# Fitting a minibinder to a Frateuria DUF3887 protein

How does a binder cover an oily patch that has charged and polar groups along its rim? Burying hydrocarbon is generally favorable, but a polar group stripped of water needs a new partner. This site on the DUF3887 domain-containing protein from Frateuria poses both problems at once. All structures and binding effects described here are computed, not measured.

Target: MRTSTLLALSLACIASGPGHASALGDQCLALAPKFTEAFVSGDYAGAHRELDGFARAMASPESLKSDWADMNREFGAYVSHGKPVVFQDDGRDAFIRTPMTFARRTVTVQVVCSRDTHGRIGSLAFL

Starting binder: MKKGKKYRLKFYKSKGQSQEVLNELYNRVKQSQLRNVVDIKKEKDYLEIILEDHPIGPPAEVMAERFEKYREASDLGFEKLEIEKLS

The predicted pose of the binder on its target:
Amino acid sequence: MRTSTLLALSLACIASGPGHASALGDQCLALAPKFTEAFVSGDYAGAHRELDGFARAMASPESLKSDWADMNREFGAYVSHGKPVVFQDDGRDAFIRTPMTFARRTVTVQVVCSRDTHGRIGSLAFL
Amino acid sequence: MKKGKKYRLKFYKSKGQSQEVLNELYNRVKQSQLRNVVDIKKEKDYLEIILEDHPIGPPAEVMAERFEKYREASDLGFEKLEIEKLS
Repeated sequence: MRTSTLLALSLACIASGPGHASALGDQCLALAPKFTEAFVSGDYAGAHRELDGFARAMASPESLKSDWADMNREFGAYVSHGKPVVFQDDGRDAFIRTPMTFARRTVTVQVVCSRDTHGRIGSLAFL
Repeated sequence: MKKGKKYRLKFYKSKGQSQEVLNELYNRVKQSQLRNVVDIKKEKDYLEIILEDHPIGPPAEVMAERFEKYREASDLGFEKLEIEKLS
């Protein structure tokens, strides 16, 4: 059973970056690479510290390590990740997506920052 | 391809709590796109989540334990979490 694929309006593709982003979107654009770079470098405690609320409670440094190992096993060795982009920002939730390339597959890392989590990352998805 | 274990979770709000408590959890689960989550249904007094084993990631049983840890850590006022093994 598959989760919903990414909802992307064709106009929501990243044509010119976060020019219409709110302060929430700008903050989230700064947080997303902190998470991703810690995660890919094996700093799972650092990656976990960037999470708050639900995301923080549902993950641990140990679970992030296991997720990384699973991804490398199932998708091949990690190769690189790209630039974070604002996928959606309505001022209440900001969705930031970062493409992550493995030898056999690309995975999108999505973080959601919310007013309810004081602009910090409250949801994490690997798409 | 083997069918895995399946669980039903019911997150009950307290009688005096706002529906927003259930809406917030619903949104966070949806945004997280957890592979174990095969269904989410909002009811008047609880959020129902159906978990199933998935080849990638933790077993559904471990995911259910994480949801209980979230309930324990949350200040949102959930009255209880009922966990029922379906298979």

The 87-residue binder surrounds target Phe54 with Leu25, Arg28 and Val29 from its first helix and Phe67 and Tyr70 from its second. Each design is made from, and compared with, the parent sequence, meaning the best one so far.

## The first helix and outlying positions

What happens with Glu24Arg + Gln31Asp + Ser32Thr, all in the binder's first helix?

Prediction: Binding is much weaker. Gln31 hydrogen-bonds to target Asp93 and Ser123, whereas Asp31 keeps only a contact with target Phe95. Binder Arg28 also loses its salt bridge to Asp93. Thr32 gains a hydrogen bond to Ser123, and Arg24 finds no steady partner. A carboxylate near Asp93 may be costly, but the swaps are not separated.

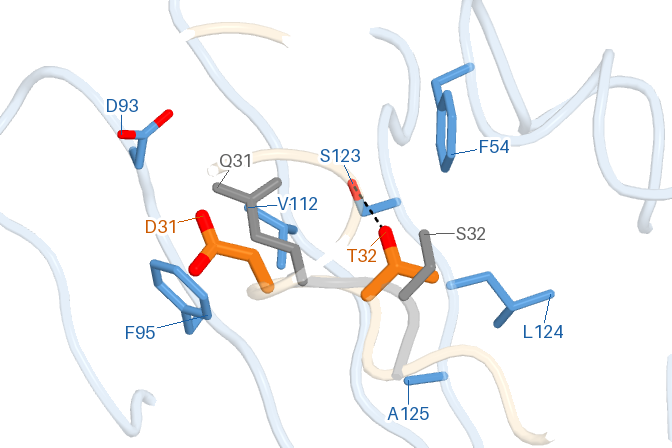
Gln31Asp + Ser32Thr near target Asp93, Phe95 and Ser123, with old side chains gray, new ones orange and target residues blue. Only one of the repeated predictions is pictured each time, with dashes for its possible hydrogen bonds; a bond that most other predictions lack is treated as absent in the text.

What about Glu52Gln + Asp75Glu + Leu76Phe, in the binder's third strand and a loop?

Prediction: The calculation favors this design, which becomes the parent sequence. None of these positions touches the target consistently before or after the swaps, so contacts leave the gain unexplained.

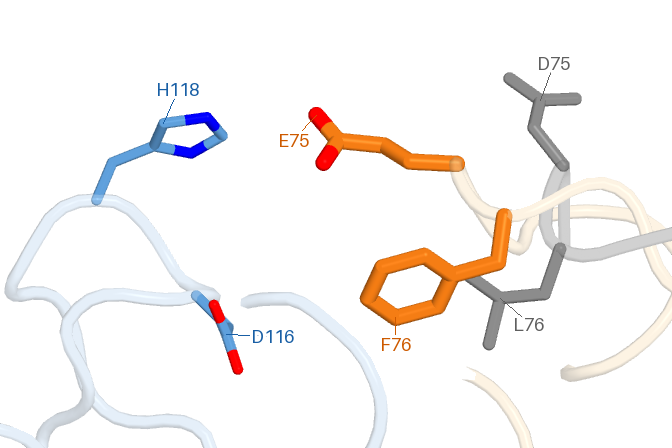
Asp75Glu + Leu76Phe with target Asp116 and His118.

How does the site respond to Glu24Lys + Arg28Glu + Arg35Lys?

Prediction: The combination is strongly disfavored. Glu28 still lies against target Phe54 but lacks arginine's salt bridge to Asp93 and hydrogen bond to Ser114. Lys24 rests on target Asp116, and loop position 35 loses a marginal contact. Repulsion between Glu28 and the target's aspartates may contribute.

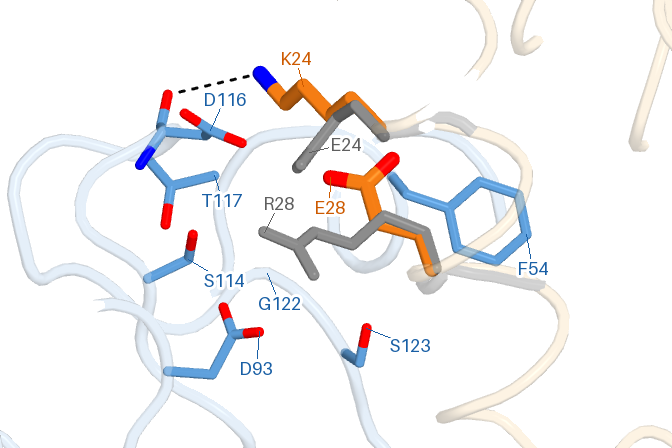
Arg28Glu + Glu24Lys with target Phe54, Asp93, Ser114 and Asp116.

What does Leu25Phe do, placing a ring beside target Phe54?

Prediction: Binding weakens. Both side chains contact Phe54, so the ring adds no new partner. Flexible leucine may simply fit this space better.

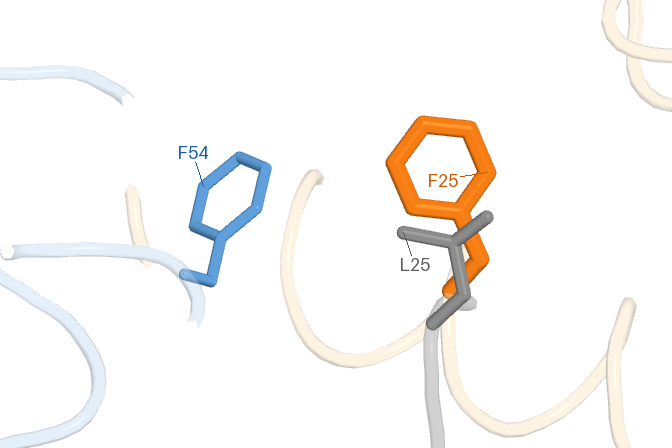
Leu25Phe beside target Phe54.

## The two helices and their neighboring loops

Where does Arg28Met + Gln33Met + Glu75Tyr lead?

Prediction: Binding is far weaker. Met28 preserves the contact with target Phe54 but gives up the polar links to Asp93 and Ser114. In the loops, Met33 reaches target Ala125 as well as Leu127, while Tyr75 has no regular partner. The extra nonpolar contact is evidently not enough, though no single swap can be blamed.

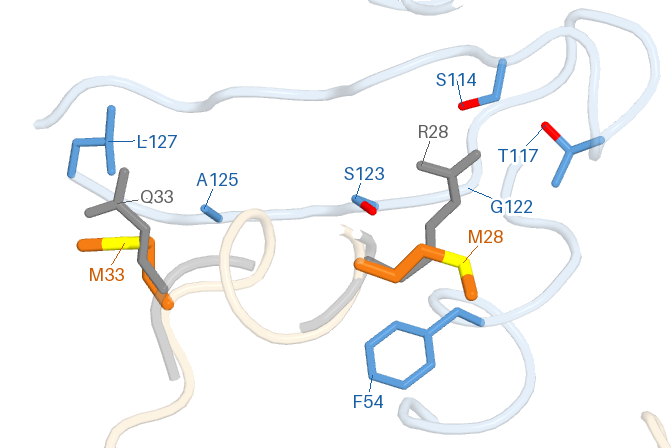
Arg28Met + Gln33Met with target Phe54, Ser114, Ala125 and Leu127.

And Glu24Lys + Gln33Leu + Arg66Gln, which involves both helices?

Prediction: The calculation heavily disfavors it. Yet Lys24 forms a salt bridge with target Asp116, Leu33 adds target Ala125, and Gln66 hydrogen-bonds to the backbone of target Met58. These attractive-looking contacts do not account for the loss.

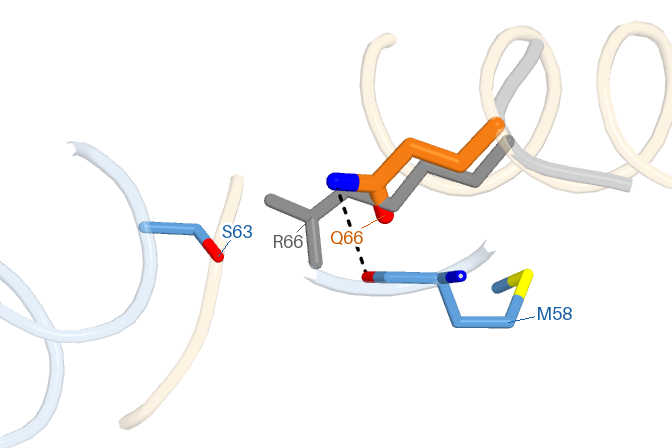
Arg66Gln with target Met58 and Ser63.

## The rim around target Asp116

What follows from replacing three acidic side chains through Glu20Tyr + Glu24Asn + Glu75Ser?

Prediction: Binding is much weaker, and the binder cannot be placed reliably on the target. In the parent sequence, only Glu24 of the three makes steady contact, against target Asp116. Without a trustworthy new structure, the cause stays open.

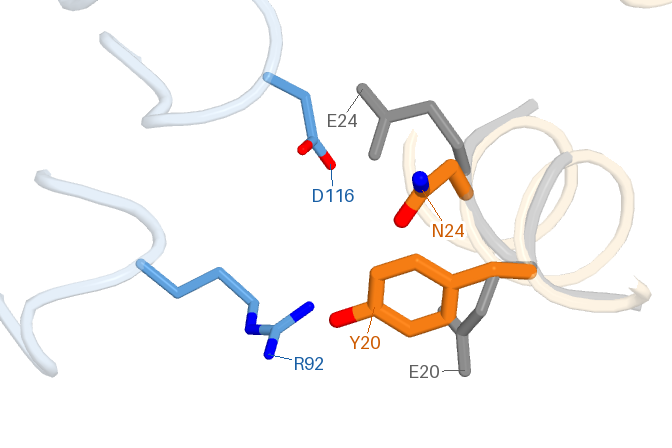
Glu24Asn + Glu20Tyr, overlaid on the parent sequence's pose, with target Arg92 and Asp116.

How does Glu24Ile + Gly77Lys fare?

Prediction: Binding is stronger, and both swaps enter the parent sequence. Ile24 keeps the contact with target Asp116 without setting one negative charge beside another. That relief plausibly helps, even as binder Gln31 loses its hydrogen bond to target Asp93. Loop residue Lys77 makes no lasting contact, but a contribution from it cannot be excluded.

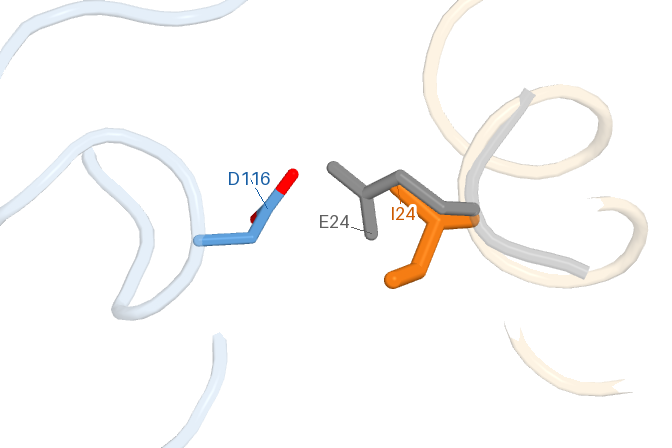
Glu24Ile beside target Asp116.

## The nonpolar surface: target Phe54, Met58 and Leu127

With Ile24 now next door, what does Leu25Phe do?

Prediction: It is strongly disfavored. Either residue again touches target Phe54. The same lone swap has now lost in two backgrounds, suggesting that shape matters here beyond being hydrophobic.

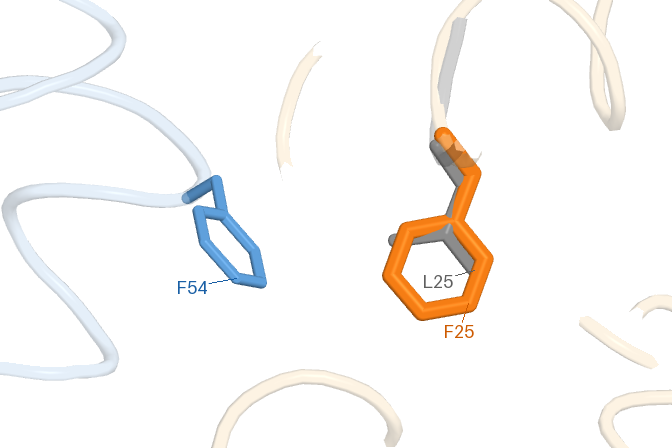
Leu25Phe with target Phe54.

What if Gln33Asn shortens a loop side chain by one carbon?

Prediction: Binding is essentially unchanged, and Gln33 stays. Both amides rest against target Leu127, so this contact seems to tolerate either length.

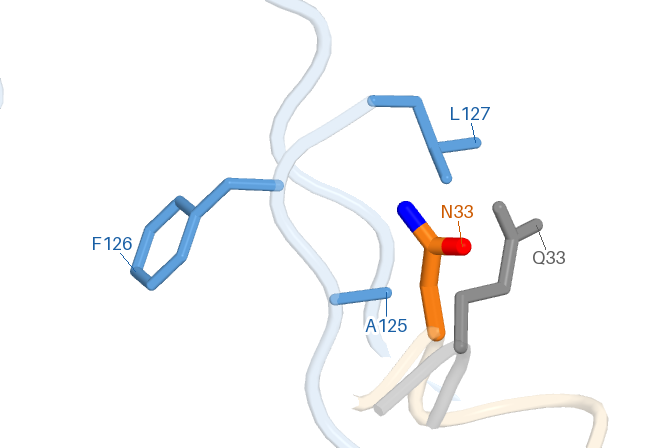
Gln33Asn near target Ala125, Phe126 and Leu127.

What would you expect from Arg28Pro + Arg66Lys?

Prediction: The result is about level, so the parent sequence stands. Pro28 retains contact with target Phe54 but loses salt bridges to Asp93 and Asp116 and the hydrogen bond to Ser114. Proline also tends to strain helices. Lys66 gains a hydrogen bond to the target's Met58 backbone. Either that compensates, or Arg28's polar links are worth less than they appear.

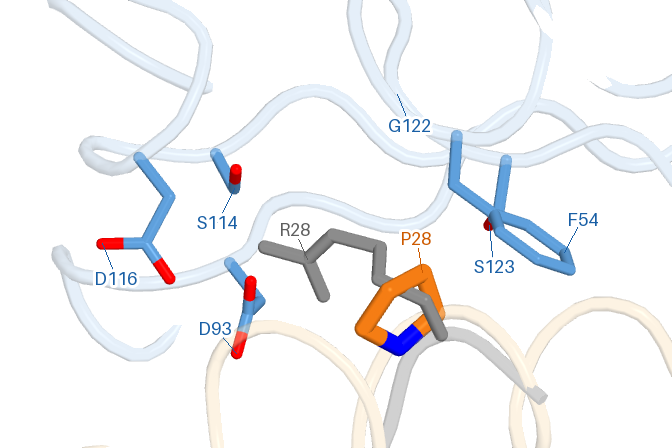
Arg28Pro with target Phe54, Asp93, Ser114 and Asp116.

How about Ile24Lys + Arg66Ile + Glu72Lys?

Prediction: Binding drops sharply. Lys24 only grazes target Asp116, Ile66 still meets target Met58, and Lys72 in the second helix has no steady partner. Binder Tyr70 loses target Gly53, although some loop contacts appear. Poorer packing may contribute, but the individual effects remain entangled.

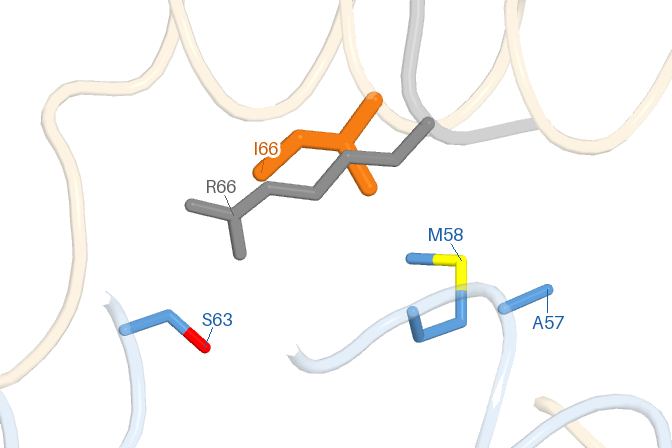
Arg66Ile with target Ala57, Met58 and Ser63.

What comes of Tyr70Leu, alone in the second helix?

Prediction: Leucine is disfavored. Tyrosine spans target Gly53, Phe54 and Ala57, while leucine touches Phe54 and Met58. Binder Phe76 now reaches Phe54 too, but tyrosine's broad ring probably covers this surface better.

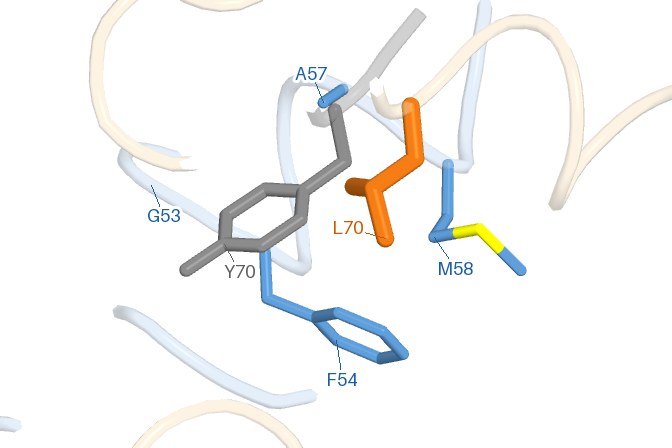
Tyr70Leu with target Gly53, Phe54, Ala57 and Met58.

## The target's polar loops and adjoining strands

What is the effect of Glu20Ala + Ile24Val + Glu75Asp, each a shortening?

Prediction: Binding is weaker. In the current parent sequence, Glu20 forms a salt bridge with target Arg92, and Glu75 hydrogen-bonds to target His118. Both links vanish, and Val24 scarcely reaches target Asp116, although binder Gln31 regains its bond to target Asp93. Lost reach is a reasonable explanation for the set.

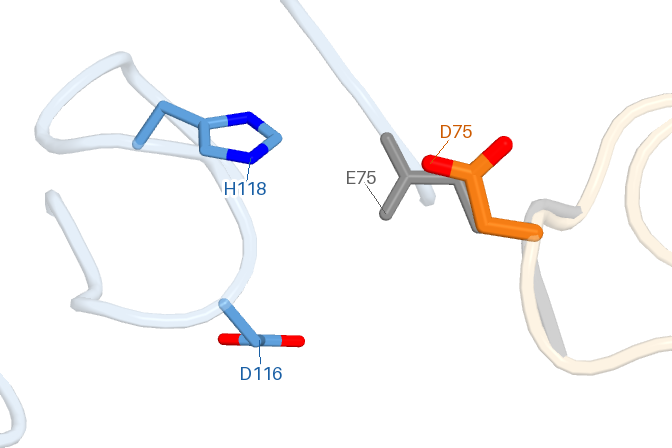
Glu75Asp with target Asp116 and His118.

What does Arg28His do on its own?

Prediction: Histidine is favored and joins the parent sequence. It gives up arginine's salt bridges and bond to target Ser114, but nestles against target Phe54, Asp116 and Gly122. It also hydrogen-bonds to Asp116, Ser123 and the Gly122 backbone. A compact polar ring seems well suited to this boundary between oily and polar surface.

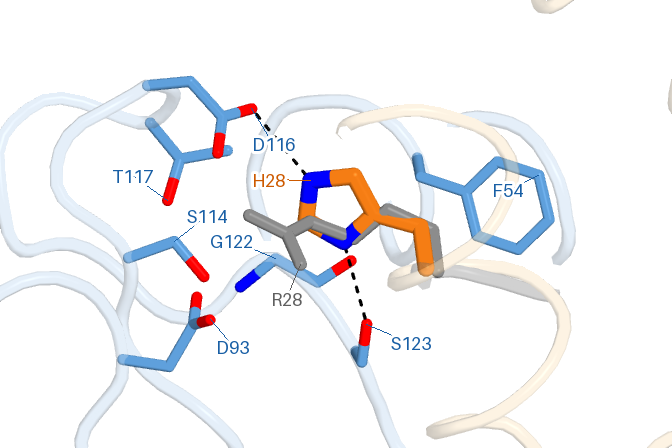
Arg28His with target Phe54, Asp93, Asp116, Gly122 and Ser123.

How does His28Tyr + Gln31Tyr + Phe76Arg compare?

Prediction: Binding is about the same, and the swaps are not kept. Tyr28 preserves the hydrogen bond to target Asp116 but loses those to Ser123 and Gly122. Tyr31 bonds to target Asp93 instead of Ser123. Arg76 drops the contact that Phe76 now makes with Asp116, while binder Lys77 gains a salt bridge there. Gains and losses may cancel.

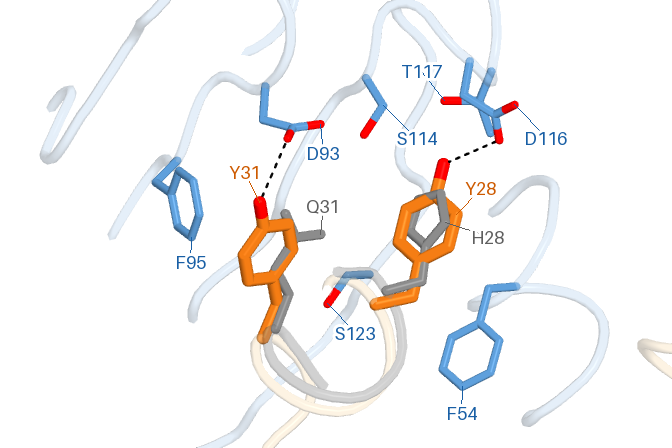
His28Tyr + Gln31Tyr with target Phe54, Asp93, Phe95, Asp116 and Ser123.

## The whole interface

The best design carries Glu24Ile + Arg28His + Glu52Gln + Asp75Glu + Leu76Phe + Gly77Lys. Its predicted binding is much stronger than the starting binder's, and its interface is modelled with confidence.

Best design: MKKGKKYRLKFYKSKGQSQEVLNILYNHVKQSQLRNVVDIKKEKDYLEIILQDHPIGPPAEVMAERFEKYREASEFKFEKLEIEKLS

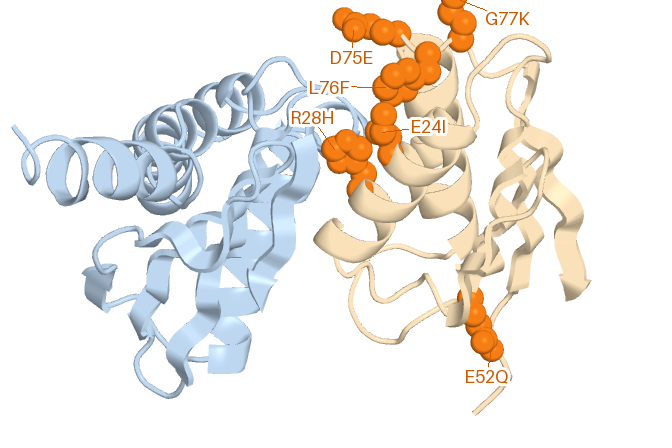
The final complex, with the target pale blue, the binder pale orange and side chains that differ from the start as orange spheres.

So what does this target want? The predictions favor a nonpolar cover over target Phe54 and Met58, with leucine at binder position 25 and a broad tyrosine ring at 70. Binder Val29, Leu34, Met63 and Phe67 share that surface but are never varied, and Arg66 lies along Met58 and bonds to its backbone.

At the rim, the clearest preference is histidine at binder position 28, which both packs and hydrogen-bonds. Grouped swaps lend less direct support to uncharged Ile24 against target Asp116, Gln31 bonding to target Ser123, and glutamates at 20 and 75 that reach target Arg92 and His118. Binder position 33 accepts either amide.

The predictions argue against Leu25Phe and Tyr70Leu and, less certainly, against acids at binder positions 28 and 31. Every design with a positive charge at 24 is also disfavored, even when a salt bridge forms, so pairing opposite charges does not guarantee stronger predicted binding here.